Target, an ArsR family transcriptional regulator from Pseudomonadota (possibly a single domain): MARLPDLETEQSKATMILRAMGNSKRLRILNELADGQERSVSELEEIIATLSQSALSQHLGRLRRANIVRTRRASQTIYYSIEDADVLRILRLLTHIYIDDPAMRKTRH

Starting nanobody, numbered sequentially along the chain: QVQLVESGGGLVQVGGSLRLSCVVSGSIFILPRIGWYRQAPGKRREMVADISSDGRIVYAGSVKGRFTISRDNAKKTSYLQMNNVKPEDTGVYYCRLLFFISYWGQGTQVTVSS

Predicted starting complex, target first:
Amino acid sequence: MARLPDLETEQSKATMILRAMGNSKRLRILNELADGQERSVSELEEIIATLSQSALSQHLGRLRRANIVRTRRASQTIYYSIEDADVLRILRLLTHIYIDDPAMRKTRH
Amino acid sequence: QVQLVESGGGLVQVGGSLRLSCVVSGSIFILPRIGWYRQAPGKRREMVADISSDGRIVYAGSVKGRFTISRDNAKKTSYLQMNNVKPEDTGVYYCRLLFFISYWGQGTQVTVSS
């Protein structure tokens, strides 16, 4: 049985993921990568349109340091893709909170 | 459970107009940001326009001033009005519902002929 992380004294995988995902800009980037396709910073800039290339690079760097995304170099371009399958599971859960939650249905306008 | 269906595509002459519709159905109470994307043969899918839940709009530079995106939350529908169309506007147009995981429609073909 694998050892569980110490949530109080060590940075766990769960803590790293939640901290890195806990930003609207990074969630938007992860949404674009969620189909499993690789994308460069220029492609993400074109698609998202509201984030500059420097802001995208900073956010992608934070995601990479948390092992959420990986990089692949092809010629003069660096491509990003989701490394961690648990991130996709979290995104699906968050989506279901707003679509399938009966309590949300009763209190919405 | 959530489905997006685009309609209104077809053949249009250069300089003409076309209106695309995207109807969202299923278990969804509040429509989030809705986007329109297009894909020409041999090219990547690109953003055309999107509109947030509170009405803020972004356009791709190539369509600004020619296309207008709108939404009708009561009908769970988004519209893309395409004016003064050009040959480079040819492609399959997709509607996208931007949640944490996106939902996509099946697409509608737009072909601009000279």
């Amino acid at each position: 049985m694998a050892r569980l992380p110490d949530l109080e004294t060590e940075q766990s995988k769960a803590t790293m993921i939640l901290r890195a995902m806990g930003n609207s800009k990074r969630l938007r980037i992860l949404n674009e990568l969620a189909d499993g396709q690789e994308r460069s910073v220029s492609e993400l800039e074109e698609i998202i349109a509201t984030l500059s290339q420097s802001a995208l690079s900073q956010h992608l760097g934070r995601l990479r340091r948390a092992n959420i995304v990986r990089t692949r170099r092809a010629s003069q371009t660096i491509y990003y893709s989701i490394e961690d399958a648990d991130v996709l599971r979290i995104l699906r859960l968050l989506t279901h909170i707003y679509i399938d939650d009966p309590a949300m249905r009763k209190t919405r306008h | 459970q959530v489905q997006l269906v685009e309609s209104g595509g077809g053949l249009v002459q250069v300089g003409g107009s076309l209106r695309l519709s995207c109807v969202v159905s299923g278990s969804i109470f509040i429509l989030p940001r809705i986007g329109w994307y297009r894909q020409a043969p041999g090219k990547r899918r690109e953003m055309v326009a999107d509109i947030s839940s509170d009405g803020r709009i972004v356009y791709a530079g190539s369509v600004k001033g020619r296309f207008t995106i709108s939404r009708d939350n009561a009908k769970k529908t988004s519209y893309l009005q395409m004016n003064n169309v050009k040959p480079e506007d040819t492609g399959v147009y997709y509607c996208r519902l931007l949640f944490f995981i996106s939902y996509w429609g099946q697409g509608t073909q737009v072909t601009v002929s000279s």

All structures and binding effects were computed with a model, and none was measured.

## Candidate 1

F29Q replaced CDR1 Phe29, which lay against target Met104 and Arg105. I101Q replaced CDR3 Ile101, which touched target Leu91 and Arg92 and made a backbone hydrogen bond to Thr95. Due to the pair, the predicted interaction was undermined, and the starting design remained the running best. No reliable binding pose emerged. Losing hydrophobic contact was a possible cause, though neither substitution was isolated.

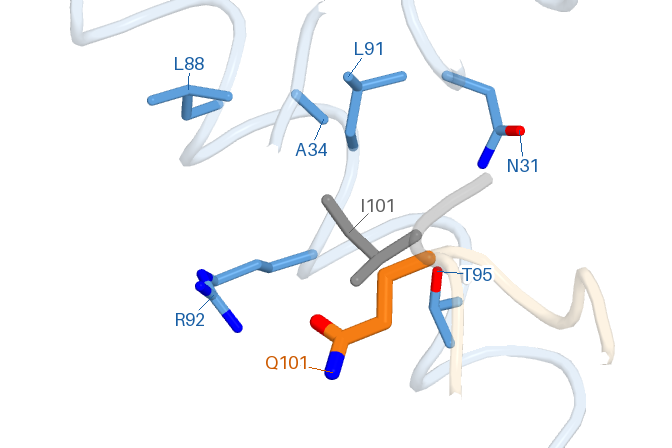
I101Q laid onto the earlier pose, with the old side chain gray, the new one orange, and target residues including Leu91, Arg92 and Thr95 blue. Throughout, dashed lines are the polar contacts of just the one model drawn; a bond that most other predictions lack is treated as absent in the text.

## Candidate 2

I101Q was paired with Y103L, replacing a CDR3 tyrosine that rested on target Thr95 and Ile99. Binding was computed to be weaker, and the pair was dropped. The model could not place the nanobody with confidence. Both candidates so far had put a polar amide where isoleucine met target Leu91, which suggested a preference for nonpolar packing there.

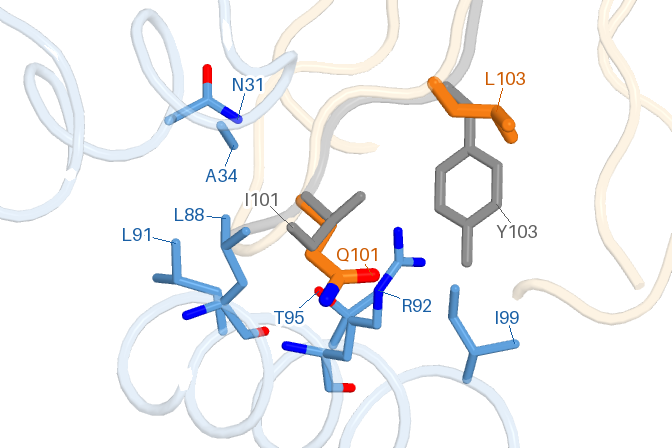
I101Q and Y103L laid onto the earlier pose, near target Leu91, Arg92, Thr95 and Ile99.

## Candidate 3

F29S alone removed the CDR1 ring that touched target Met104 and Arg105. With this substitution, the target was predicted to find the nanobody a tighter partner, and the candidate became the running best. Ser29 formed a backbone-to-backbone hydrogen bond with target Ile99. The smaller side chain probably let the two main chains approach each other.

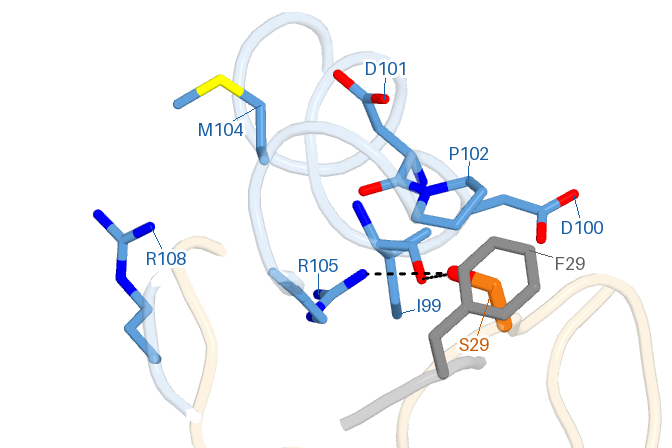
F29S with target Ile99, Met104 and Arg105.

## Candidate 4

R96I and S102M changed CDR3. Arg96 had formed a salt bridge with target Glu32 while sitting near the like charge of Arg28, and both it and Ser102 had hydrogen-bonded to target Asn31. What the pair produced was much weaker predicted binding, so it was discarded. No dependable pose remained. Nonpolar side chains could make neither the salt bridge nor the hydrogen bonds, which may have outweighed any relief from repulsion.

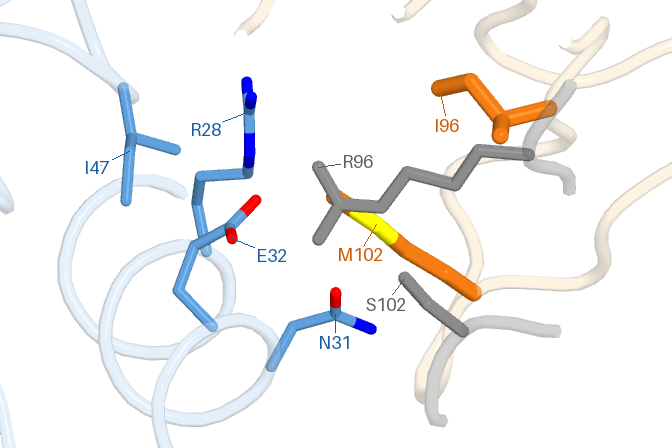
R96I and S102M with target Arg28, Asn31 and Glu32.

## Candidate 5

I28V shortened a CDR1 side chain that touched target Ile99. The modelled interaction was essentially undisturbed, and the running best stood. Val28 kept that contact. Binder Ser27 and Ile30 gained contacts with target Asp100 and Met104, respectively, while framework Arg44 lost its packing against target Glu43. The extra carbon of isoleucine appeared dispensable.

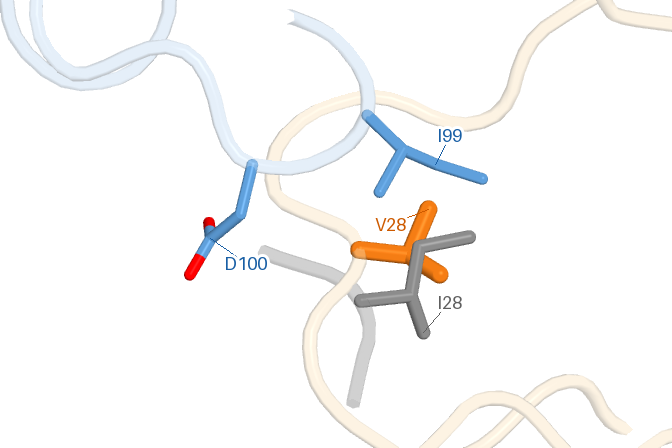
I28V with target Ile99 and Asp100.

## Candidate 6

F100M replaced the CDR3 ring that sat against target Leu27, Leu91 and Leu94, at a position whose backbone hydrogen-bonded to Asn31. Far weaker binding was computed, and Phe100 was retained. The complex had no convincing pose. Methionine is also hydrophobic, so the cluster of helical leucines probably needed the broad, rigid shape of phenylalanine as well.

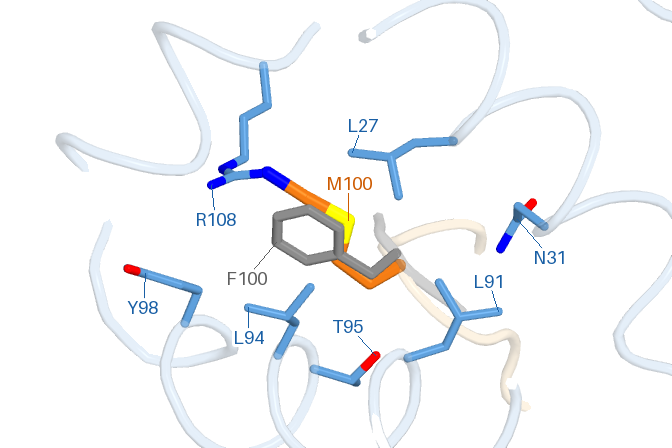
F100M with target Leu27, Asn31, Leu91 and Leu94.

## Candidate 7

S29K replaced the serine whose backbone bonded to target Ile99. F99Q replaced a CDR3 ring that touched target Thr95, Tyr98 and Ile99, with a backbone hydrogen bond to Asn31. Together they were expected to make the nanobody a much looser partner, and neither was kept. Its placement became uncertain. Glutamine may have covered that helical surface poorly, or lysine may have crowded CDR1.

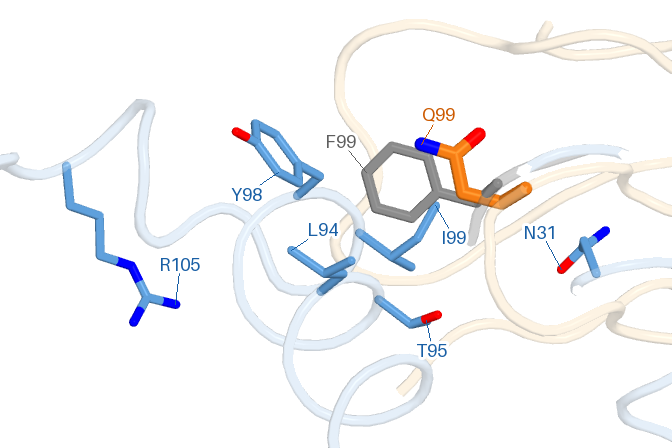
F99Q with target Asn31, Thr95, Tyr98 and Ile99.

## Candidate 8

F99Y added a hydroxyl to the ring lying on target Thr95, Tyr98 and Ile99, and S102P replaced the serine bonded to target Asn31. The result was tighter predicted binding and a new running best.

Tyr99 kept the ring's contacts and added a hydrogen bond to the backbone of target Tyr98, while Pro102 settled against target Ala34 and Asp35. Binder Arg96 and Phe100 lost their hydrogen bonds to Asn31. Binder Arg44 traded packing on target Glu43 for a hydrogen bond to the Glu38 backbone, and binder Arg33 came against target Arg28. The hydroxyl, a stiffer CDR3, or both could have accounted for the gain.

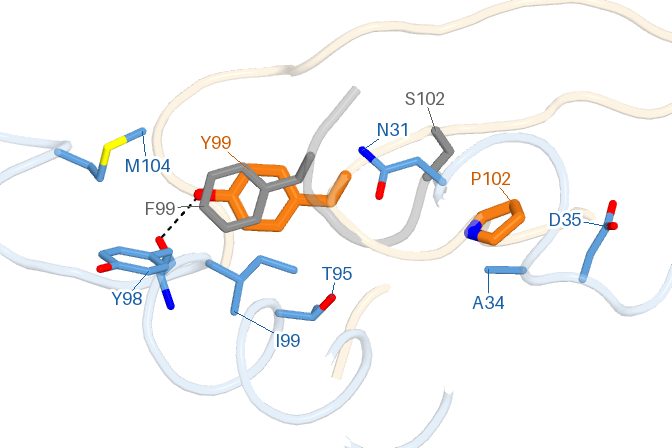
F99Y and S102P with target Asn31, Ala34, Asp35 and Tyr98.

## Candidate 9

Y99W enlarged the ring on target Thr95, Tyr98 and Ile99, while F100L shrank its neighbor, which touched target Leu27, Leu91, Leu94, Thr95 and Tyr98. Due to these substitutions, the predicted interaction was severely undermined, and both were dropped. No reliable pose was found. Leucine, like methionine, may have failed to fill the space left by Phe100, although tryptophan could also have clashed.

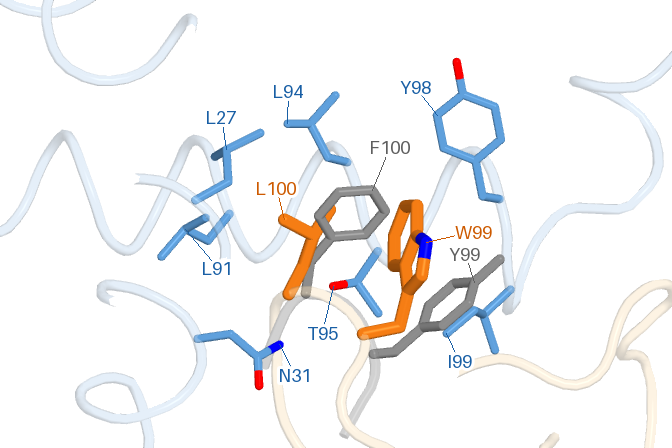
Y99W and F100L with target Leu27, Leu91, Leu94 and Tyr98.

## Candidate 10

P102R replaced the CDR3 proline lying against target Ala34 and Asp35. Binding was computed to be far weaker, and proline stayed. The model no longer settled on a pose. Although Asp35 offered an opposite charge, arginine was probably too long for a site that had accommodated the compact serine and proline.

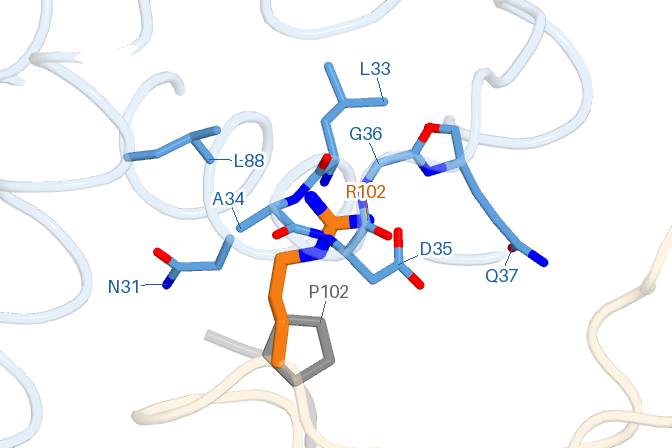
P102R laid onto the earlier pose, near target Asn31, Ala34 and Asp35.

## Candidate 11

I28V was tried again, now alongside Tyr99 and Pro102, with binder Ile28 still touching target Ile99. The target was predicted to find this an essentially unchanged partner, and the substitution was not adopted. Val28 made no consistent contact. Binder Phe100 gained a backbone hydrogen bond to target Thr95, and binder Tyr99 lost its packing on target Tyr98. Contact from position 28 seemed to contribute little.

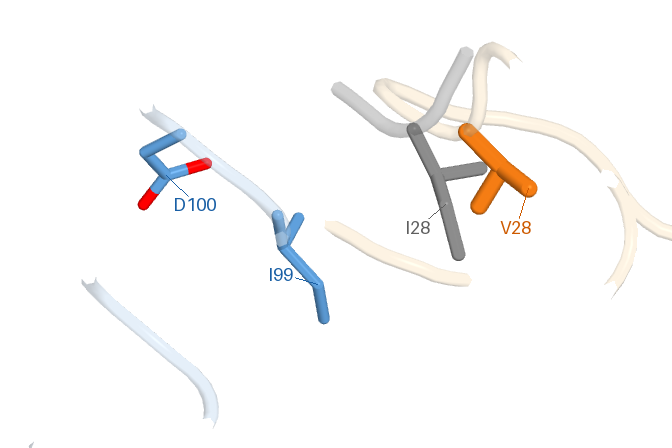
I28V with target Ile99 and Asp100.

## Candidate 12

I28V was combined with Y99D, removing the ring that covered target Thr95, Tyr98 and Ile99 and hydrogen-bonded to the Tyr98 backbone. What they produced was much weaker modelled binding, leaving the running best in place. No trustworthy pose emerged. Since I28V alone had been neutral, aspartate was the likely cause, being short and charged against a largely nonpolar surface.

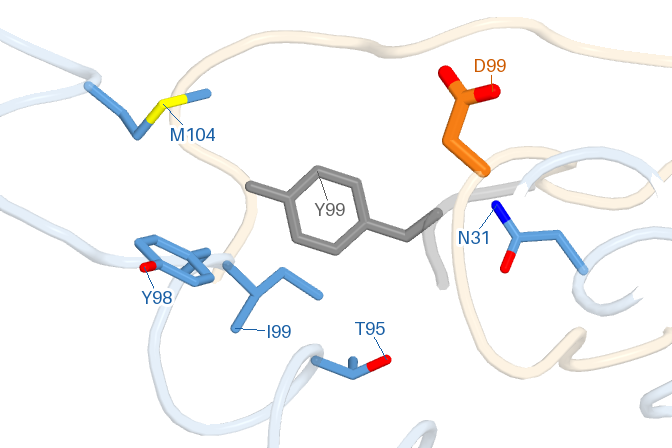
Y99D laid onto the earlier pose, near target Thr95, Tyr98 and Ile99.

## Candidate 13

I28V, beside target Ile99, was next combined with R33Y. CDR1 Arg33 had pressed against target Arg28, bringing two positive charges together. Due to the pair, the predicted interaction was reinforced, and both substitutions entered the running best.

Tyr33 lay against target Arg28 and hydrogen-bonded to it. Val28 only grazed target Ile99, and binder Arg56 gained contact with target Thr50. With I28V neutral by itself, the gain probably came from replacing a repelling charge with an uncharged ring.

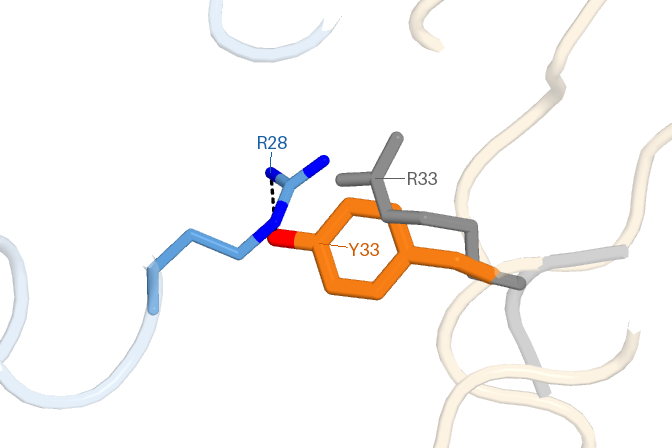
R33Y with target Arg28.

## Candidate 14

S27L put a larger, nonpolar side chain in place of a CDR1 serine that touched target Asp100. Computed binding was about the same, so Ser27 stayed. Leu27 of the binder merely brushed target Ile99 and Asp100, apparently finding little surface to bury.

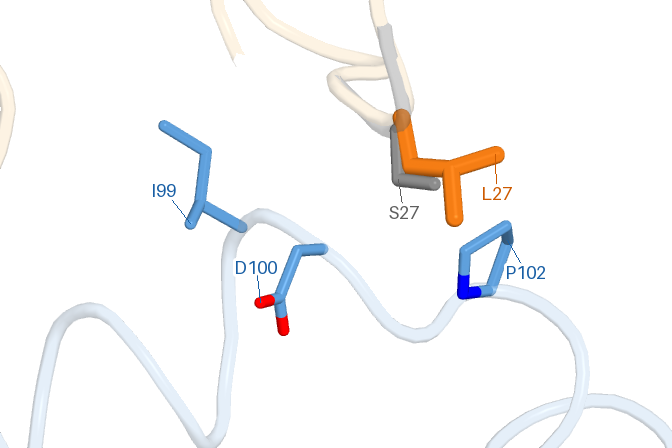
S27L with target Ile99, Asp100 and Pro102.

## Candidate 15

V28E replaced the valine that grazed target Ile99, and Y33W replaced the tyrosine that touched and hydrogen-bonded to target Arg28. The nanobody was predicted to be a tighter partner with both, and this became the running best.

Glu28 made only slight contact with target Met104, Arg105 and Lys106, as did Trp33 with target Arg28. Nearby, binder Ser29 came to rest on target Tyr98, and the Ile30 backbone gained hydrogen bonds to target Tyr98 and Met104. Binder Asp50, Arg56 and Phe100 lost packing on target Ile47, Thr50 and Thr95, respectively. The new side chains' contacts explained little. A reseated CDR1 or attraction between Glu28 and the basic target loop may have helped.

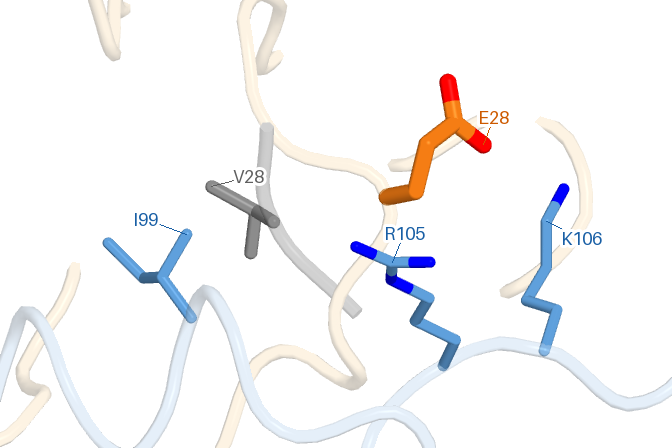
V28E with target Ile99, Arg105 and Lys106.

## Candidate 16

Y99S removed the ring on target Thr95, Tyr98 and Ile99. F100Y added a hydroxyl to the ring among target Leu27, Asn31, Leu91, Leu94 and Tyr98. The outcome was far weaker predicted binding, and the pair was discarded. The pose could not be established. Lost aromatic packing at 99 and a hydroxyl buried among leucines were both plausible causes.

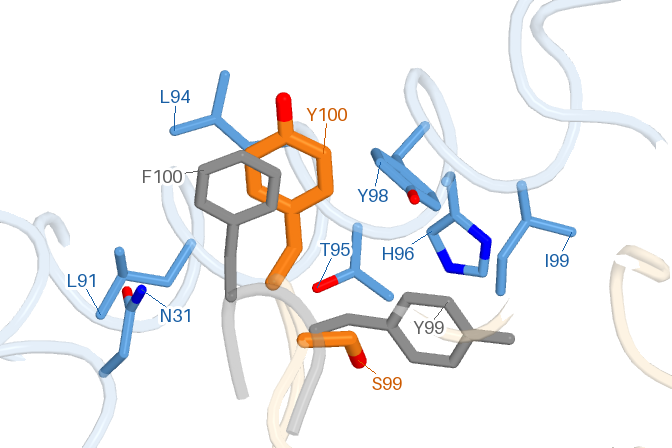
Y99S and F100Y laid onto the earlier pose, near target Leu91, Leu94, Thr95 and Tyr98.

## Candidate 17

Y59D changed a CDR2 tyrosine that skimmed target Glu46. R96G removed the arginine that formed a salt bridge with target Glu32, close to Arg28 and Arg39. Due to the pair, the modelled interaction was badly undermined, and neither was carried forward. No firm pose resulted. As in candidate 4, the salt bridge was no longer possible, though Asp59 might also have repelled target Glu46.

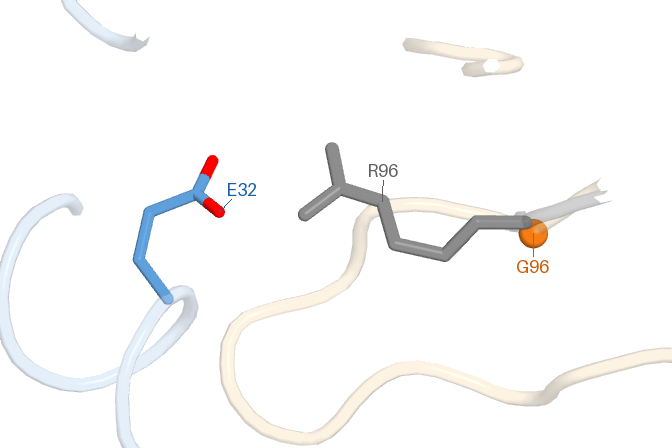
R96G laid onto the earlier pose, near target Glu32.

## Candidate 18

I101E replaced the isoleucine touching target Ala34, Leu91, Arg92 and Thr95, and P102T replaced the proline against target Ala34 and Asp35. Much weaker binding was computed, and the running best was unchanged. The nanobody again lacked a reliable pose. Despite the nearby Arg92, glutamate may have suited this partly nonpolar site poorly, as glutamine may have done, but losing proline could also have mattered.

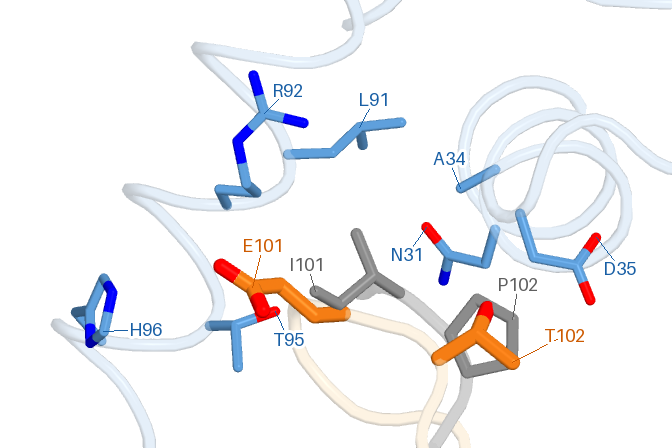
I101E and P102T laid onto the earlier pose, near target Ala34, Asp35, Leu91 and Arg92.

## What the predictions favored

Candidate 15 was the best overall, carrying I28E, F29S, R33W, F99Y and S102P relative to the start. Its predicted binding was far stronger, and its interface was modelled with confidence.

Final sequence: QVQLVESGGGLVQVGGSLRLSCVVSGSESILPWIGWYRQAPGKRREMVADISSDGRIVYAGSVKGRFTISRDNAKKTSYLQMNNVKPEDTGVYYCRLLYFIPYWGQGTQVTVSS

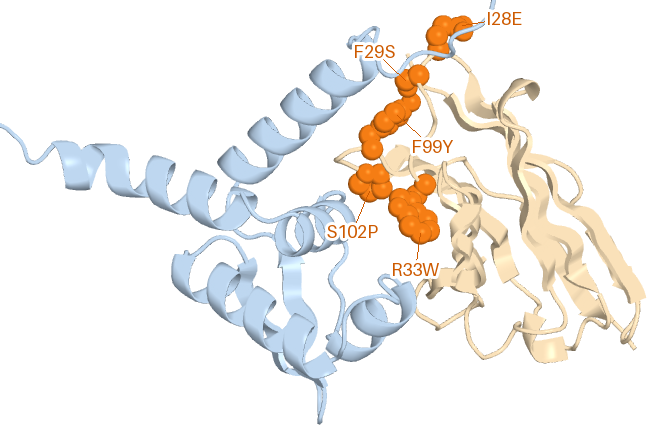
The final complex, with the target pale blue, the binder pale orange, and side chains that differ from the start as orange spheres.

The predictions favored a hydrophobic CDR3 core against the target's helices: Phe100 among target Leu27, Leu91 and Leu94, tyrosine or phenylalanine at 99 over target Thr95, Tyr98 and Ile99, and Ile101 by target Leu91. Compact Pro102 suited target Ala34 and Asp35. The best design also kept salt bridges from binder Arg96 and Arg44 to target Glu32 and Glu43, respectively, though Arg44 was never varied.

In CDR1, the predictions favored a small residue at 29, backbone hydrogen bonds toward target Tyr98 and Met104, and an uncharged aromatic at 33 opposite target Arg28. Positions 27 and 28 tolerated the substitutions tried.

The clearest things to avoid were methionine at 100, arginine at 102, aspartate at 99 and a positive charge at 33. Removing Arg96 or making position 101 polar also looked unfavorable, but only in candidates that carried a second substitution.